Engineer: The target is an SCP2 domain-containing protein from bacteria: MTDNSIIENRAEEVPFSYVLSELLETNVKQNPHKMKTFKSLYGVVAIDLKDIEAAVTLVFSGGKARIEQGIVGKPDIVIRTDSDKVIGLNSISIKFGLPWYFDEAGVTVLKQILSGEIKVQGMLVHPVILTKLTKIMSVM

The starting antibody Fv, numbered sequentially along each chain, is: VH: QVQLVQSGAEVKKPGSSVKVSCKASGYTFTSYDISWVRQAPGQGLEWIGGINPKRGRTNYNAKFQGRVTITVDKSTTTAYMELSSLRSEDTAVYFCARIGPGSLAYSMDVWGQGTTVTVSS VL: DIQMTQSPSSLSASVGDRVTITCKASQSIGFLVAWYQQKPGKAPKFLIYAADKLASGVPDRFSGSGSGTDFTLTISSLQPEDFATYFCQQQLPNKSTFGQGTKLEIK

Backbone model:
Amino acid sequence: MTDNSIIENRAEEVPFSYVLSELLETNVKQNPHKMKTFKSLYGVVAIDLKDIEAAVTLVFSGGKARIEQGIVGKPDIVIRTDSDKVIGLNSISIKFGLPWYFDEAGVTVLKQILSGEIKVQGMLVHPVILTKLTKIMSVM
Amino acid sequence: QVQLVQSGAEVKKPGSSVKVSCKASGYTFTSYDISWVRQAPGQGLEWIGGINPKRGRTNYNAKFQGRVTITVDKSTTTAYMELSSLRSEDTAVYFCARIGPGSLAYSMDVWGQGTTVTVSS
Amino acid sequence: DIQMTQSPSSLSASVGDRVTITCKASQSIGFLVAWYQQKPGKAPKFLIYAADKLASGVPDRFSGSGSGTDFTLTISSLQPEDFATYFCQQQLPNKSTFGQGTKLEIK
Repeated sequence: MTDNSIIENRAEEVPFSYVLSELLETNVKQNPHKMKTFKSLYGVVAIDLKDIEAAVTLVFSGGKARIEQGIVGKPDIVIRTDSDKVIGLNSISIKFGLPWYFDEAGVTVLKQILSGEIKVQGMLVHPVILTKLTKIMSVM
Repeated sequence: QVQLVQSGAEVKKPGSSVKVSCKASGYTFTSYDISWVRQAPGQGLEWIGGINPKRGRTNYNAKFQGRVTITVDKSTTTAYMELSSLRSEDTAVYFCARIGPGSLAYSMDVWGQGTTVTVSS
Repeated sequence: DIQMTQSPSSLSASVGDRVTITCKASQSIGFLVAWYQQKPGKAPKFLIYAADKLASGVPDRFSGSGSGTDFTLTISSLQPEDFATYFCQQQLPNKSTFGQGTKLEIK
């Protein structure tokens, strides 16, 4: 009963991994639409956090996820940014089942991508993984 | 029992430097970052900077850029904060604090008792 | 830099009152807010982390809530030992900032 975690954290030496684990687990467990998205999400996403000089790899396997330390394997998507930009994804609205880029929060994230403050490798090849990830990172 | 014990009160003249120590005990020193925070009389808390003791990586509040140096001595499990070119507005209580582990990440879960630094002519 | 703005700056209350203190971040910080209690002449005491999780040994009359930019600390039934100054802190790495504090005084 006490360990029904859908996210296995193997990146214990990176304190931000606990922030990511808590964010994802809370969002997914408190919103049925996000749980549905999470159950359909398969892929490997690395996040390289320049401000803390650390990286993690999220391995999604359809209703479960694992967090590994560093950039491991061959990720489908690599996100290179600062920790506050990752947390900023919380504010993206979801409309019509998709991330909404026309309000203040969405425009801010879009500007950060265009400016290079958020660098996303693999976005063109794996837009579905990126979209589903954005949906579950948002609290909206 | 996790404990941070700081050096004693200091009275300094403007233009001089102060070095405050923070002795850690009861935990694995290199596993937790140490932050430094100050509080001027009747004022709130102001973050000065921090250090990762394992790698020696420091991070400073831009307000103190060029005046503050944070170091550690792993062999004595002690962190140090040195503030130079002291001014009267640097009069404050200086605290060290441990950054919490795991799910406590980036919170300050254990604090030293504080070190009063008085800067007067 | 992310500013944390607390309100009110001070308030007076009686034992048994329900007290609410708010903290607003200048940009979204998710749930990354900690709260601290400080009594005169003492170091701050860790109360709440991750917006709503109680630190070890903190009485359950304390609670936290919020996400994004707006956060709240609530004391459900004020006790004599709760008269202190309260600070919020944003928990993002490498850029720790505190609210200016809320002084809670006995009425």

Analyst: Every structure and binding effect discussed here is computed, not measured.

Engineer: Estimate whether the first step, VH S103D, improves, impairs or maintains binding.

Analyst: It likely impairs it. VH Ser103, in CDR-H3, only grazes target Tyr18, and with aspartate the complex has no reliable model. A charge beside that aromatic ring may be costly to shield from water. The starting design remains the running best.

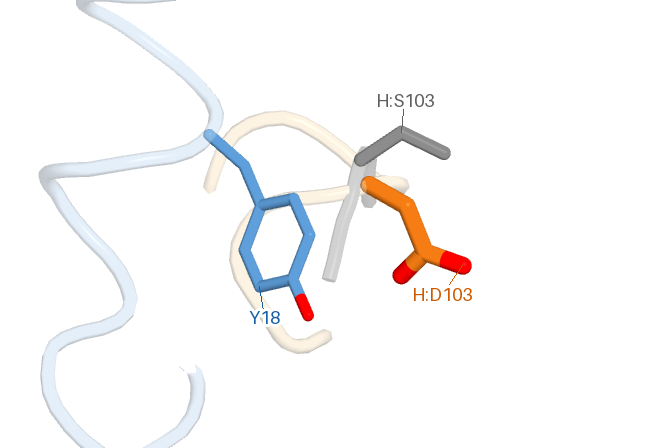
VH S103D beside target Tyr18, with the old side chain gray, the new one orange and the target blue. Here and below, any dashes link polar atoms that lie close in one sampled model; only those that persist from model to model count as bonds in the text.

Engineer: Is VH R57N + VL I29L + VL N94D harmful or helpful?

Analyst: Very harmful, the predictions suggest. VH Arg57, in CDR-H2, forms a salt bridge with target Glu53 and lies against Ile52. Both it and VL Asn94 hydrogen-bond to the backbone of target Asp51, while VL Ile29 hardly reaches target Ile87. The variant cannot be placed confidently. Removing a positive charge and adding a negative one plausibly suits this acidic patch poorly. Nothing carries forward.

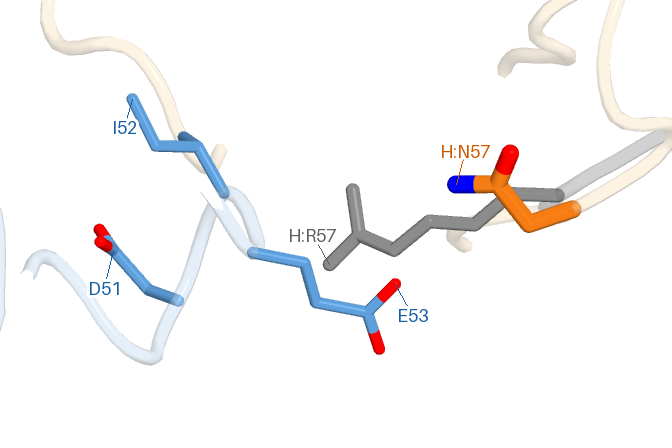
VH R57N, overlaid on the earlier design's pose, with target Asp51, Ile52 and Glu53.

Engineer: Following VL G30I, how does the binder compare with the running best?

Analyst: It is predicted to bind better. VL Gly30, in CDR-L1, only brushes target Ile87 and Asn90. Isoleucine rests against both and reaches target Leu23, probably filling a largely hydrophobic space that glycine leaves empty. This becomes the running best.

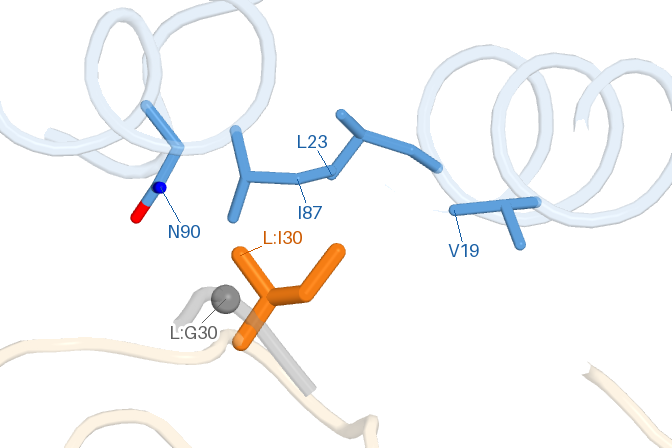
VL G30I among target Val19, Leu23, Ile87 and Asn90.

Engineer: I'm deciding whether to order VL I29T + VL F31S + VL L32D. Does it bind better or worse?

Analyst: Far worse; predicted binding drops sharply. VL Ile29 is marginal, but VL Phe31 covers target Val19, Glu22 and Leu23, and VL Leu32 contacts target Val19 and Ile87. No dependable structure emerges for the variant. Small polar or charged groups presumably cannot replace that hydrophobic cover, and the running best stands.

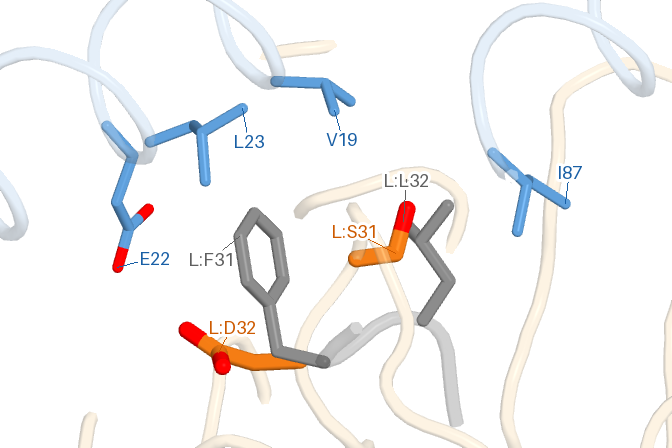
VL F31S + VL L32D with target Val19, Glu22, Leu23 and Ile87.

Engineer: Would you expect VH S103P + VL D52S to improve, impair or maintain binding?

Analyst: It likely improves it, and both mutations carry forward. In the running best, VH Ser103 now sits against target Tyr18, and proline does the same. VL position 52, in CDR-L2, has no lasting target contact either way. The contacts don't explain the gain. Proline might stiffen CDR-H3, but neither mutation can take the credit alone.

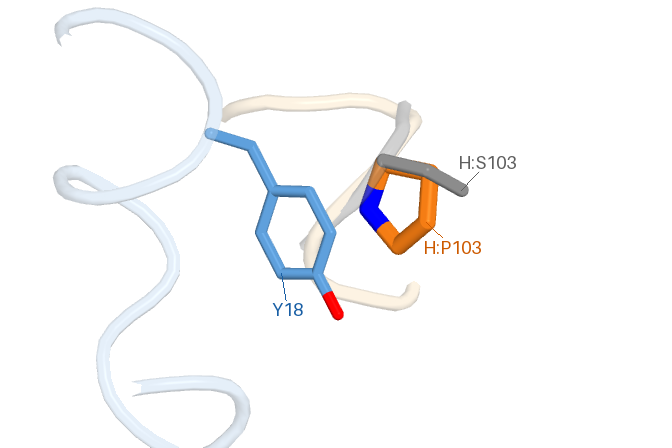
VH S103P next to target Tyr18.

Engineer: Is VH P103L + VL I30L helpful or harmful?

Analyst: Harmful, going by the prediction, so neither is kept. VH Leu103 retains target Tyr18 and adds Glu22, VL Leu30 keeps isoleucine's partners, and VH Ala105 gains target Pro15. However, VH Arg57 stops packing against target Glu53, and VL Lys95 loses its salt bridge to target Asp84. The new shapes may shift the binder at the expense of contacts elsewhere.

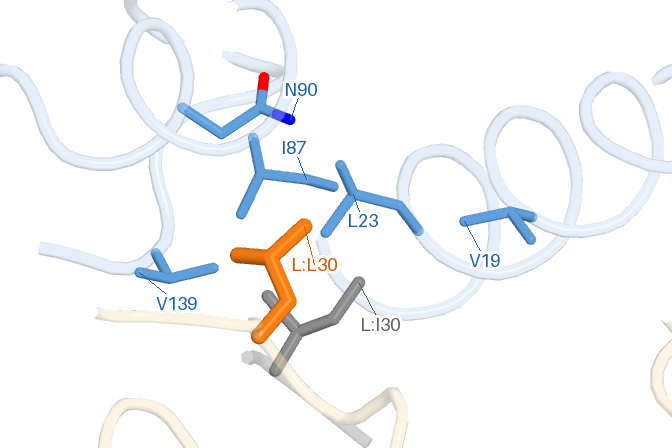
VL I30L with target Val19, Leu23, Ile87, Asn90 and Val139.

Engineer: After VH R57Y + VL F31L, how does binding compare with the running best?

Analyst: It is computed to be far worse. VH Tyr57 touches target Asp51 and Glu53 and hydrogen-bonds to the Asp51 backbone, but cannot replace arginine's salt bridge. VL Leu31 meets only target Thr26, giving up Val19, Glu22 and Leu23. Either loss could matter, and a new contact between VH Tyr106 and target Val19 seems not to compensate. Both mutations are dropped.

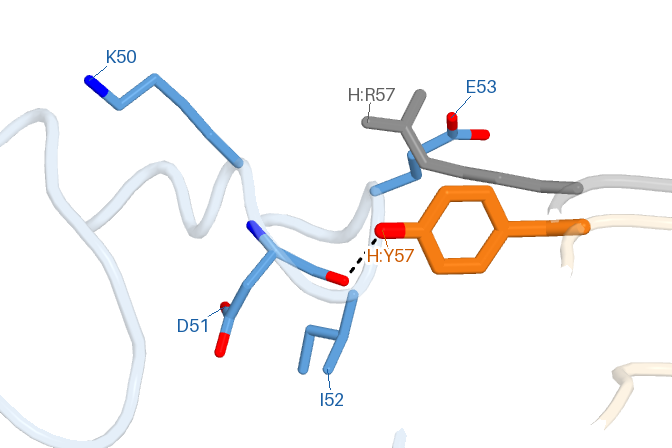
VH R57Y near target Lys50, Asp51, Ile52 and Glu53.

Engineer: Suppose I order VH G102V + VL F31R + VL K95Y. Is binding better or worse?

Analyst: Much worse, as modelled, with no trustworthy pose. VH Gly102 skims target Pro15 and Tyr18, where valine may crowd the loop. Arginine puts a charge where VL Phe31 covers hydrophobic residues, and tyrosine cannot reproduce the salt bridge from VL Lys95 to target Asp84. Their effects can't be separated, and the running best is unchanged.

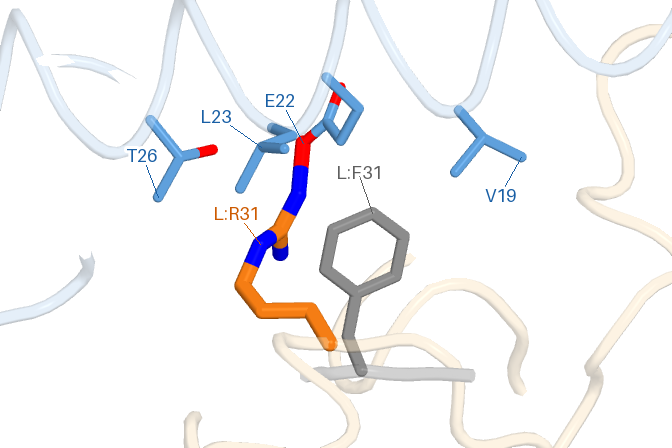
VL F31R with target Val19, Glu22, Leu23 and Thr26.

Engineer: Estimate the effect on binding of VH G102A + VL S28R + VL N94D.

Analyst: This step likely impairs it and is set aside. VH Ala102 settles against target Pro15 and Tyr18, and VL Arg28 keeps serine's hydrogen bond to target Asn90 while adding one to Ser91. But VL Asp94, in CDR-L3, loses asparagine's hydrogen bond to the target Asp51 backbone and brings two negative charges together. That may outweigh the added contacts.

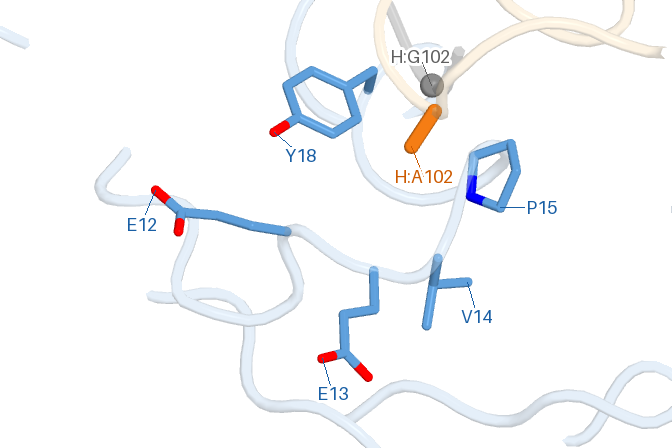
VH G102A near target Glu12, Glu13, Val14, Pro15 and Tyr18.

Engineer: Does VL L92H + VL P93S + VL N94R harm or help?

Analyst: It is predicted to do great harm. In the starting model, VL Leu92 leans on target Asp84 and Ile87, and VL Pro93 on target Ile52 and Ser83. This step replaces both, along with the hydrogen-bonding VL Asn94, and leaves the binder's placement uncertain. Lost nonpolar contact and a looser CDR-L3 are plausible causes. The running best stays.

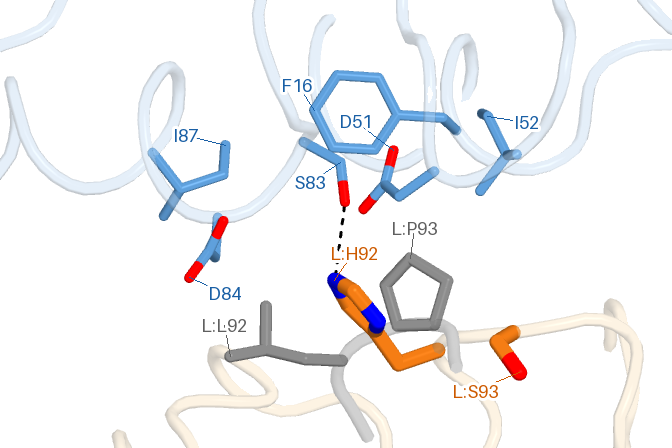
VL L92H + VL P93S with target Phe16, Asp51, Ile52, Ser83, Asp84 and Ile87.

Engineer: With VH R55Y + VL F31I, how does the binder compare with the running best?

Analyst: It is expected to bind far worse, so neither mutation stays. VH position 55 scarcely reaches target Glu53 with either side chain. VL Ile31 keeps target Glu22 but loses Val19 and Leu23, although VL Pro93 gains target Phe16. Hydrophobicity alone may not substitute for phenylalanine's reach and flat ring.

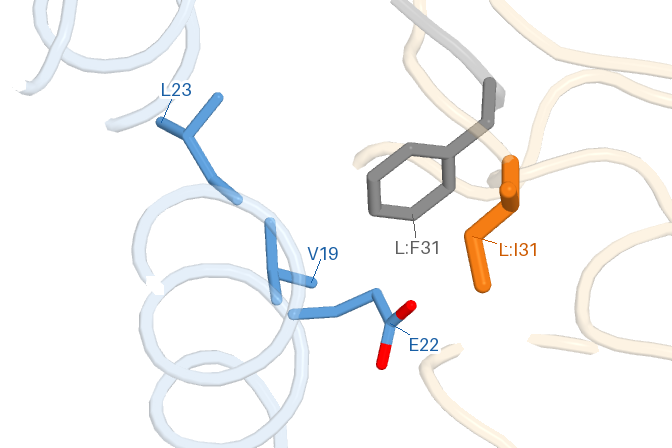
VL F31I beside target Val19, Glu22 and Leu23.

Engineer: I'm considering ordering VH G102M + VL F31H. Is it better or worse than the running best?

Analyst: Worse; computed binding falls steeply, and the pair is discarded. Without a credible pose, the reasons are tentative. Methionine may be too bulky where VH Gly102 approaches target Pro15 and Tyr18. Histidine keeps a ring at VL position 31, but a smaller, more polar one that may suit target Val19 and Leu23 poorly.

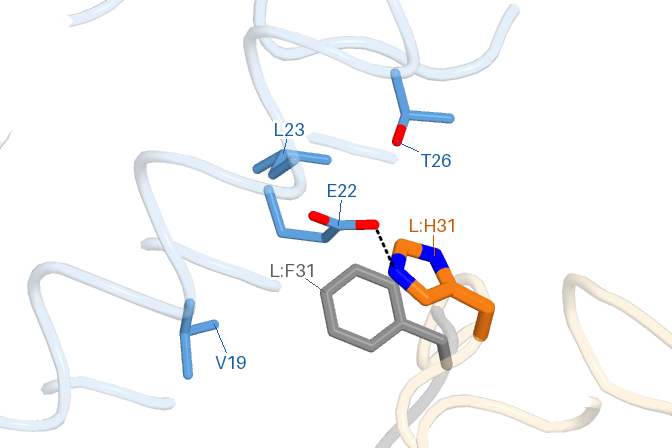
VL F31H with target Val19, Glu22, Leu23 and Thr26.

Engineer: Estimate whether VH A105F + VL K53R + VL K95S improves, impairs or maintains binding.

Analyst: It likely improves it. VH Ala105 just reaches target Val19, whereas phenylalanine spreads across Tyr18, Val19 and Glu22 on that helix. VL Lys53 by now hardly meets target Glu22, and arginine forms a salt bridge there. VL Ser95 gives up lysine's salt bridge to target Asp84, but also removes a positive charge near target Lys85. Elsewhere, VH Arg55, VH Tyr106 and VL Pro93 gain contacts with target Glu53, Val19 and Phe16, respectively. All three mutations enter the running best, their individual contributions unresolved.

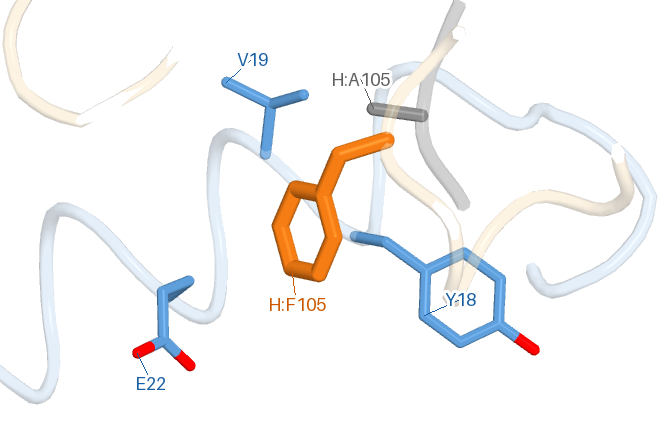
VH A105F with target Tyr18, Val19 and Glu22.

Engineer: Is VL N94D on its own harmful or helpful?

Analyst: Very harmful, by prediction. VL Asn94 now hydrogen-bonds to both the backbone and side chain of target Asp51. Aspartate stays in contact but lacks the amide donor and sets acid against acid, which probably explains the drop. VH Arg55 also loses target Glu53, and VL Leu32 loses target Ile87. Asparagine is retained.

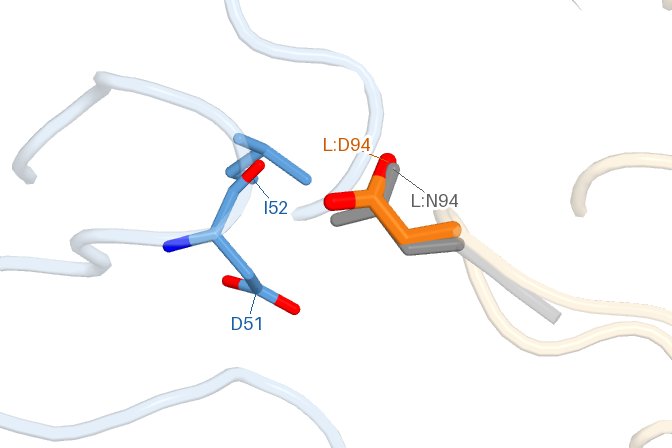
VL N94D beside target Asp51 and Ile52.

Engineer: Which design is best overall?

Analyst: The one carrying VH S103P + VH A105F + VL G30I + VL D52S + VL K53R + VL K95S. It has a confidently modelled interface and is predicted to bind far better than the start: VH: QVQLVQSGAEVKKPGSSVKVSCKASGYTFTSYDISWVRQAPGQGLEWIGGINPKRGRTNYNAKFQGRVTITVDKSTTTAYMELSSLRSEDTAVYFCARIGPGPLFYSMDVWGQGTTVTVSS VL: DIQMTQSPSSLSASVGDRVTITCKASQSIIFLVAWYQQKPGKAPKFLIYAASRLASGVPDRFSGSGSGTDFTLTISSLQPEDFATYFCQQQLPNSSTFGQGTKLEIK

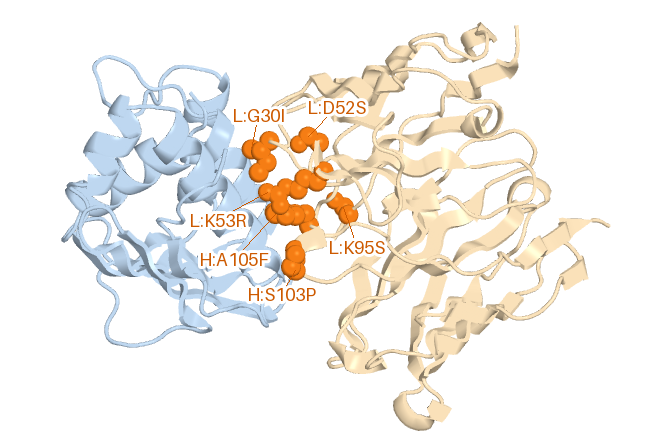
The whole final complex, with the target pale blue, the binder pale orange and side chains that differ from the start as orange spheres.

Engineer: What does this target want from a binder?

Analyst: The predictions favor hydrophobic cover over its helices, around target Tyr18, Val19, Leu23 and Ile87. That means aromatic rings at VH 105, VH 106 and VL 31, isoleucine at VL 30, leucine at VL 32, and prolines at VH 103 and VL 93. They also favor complementary partners for its acids: VH Arg57 for target Glu53, VL Arg53 for target Glu22, and the neutral amide of VL Asn94 for target Asp51.

Single mutations support isoleucine over glycine at VL 30 and argue against aspartate at VH 103 or VL 94. The remaining evidence comes from contacts and combined mutations, so it is less certain. Still, every step that enlarges VH Gly102 or replaces VH Arg57 or VL Phe31 is predicted to weaken binding, which favors leaving those three alone.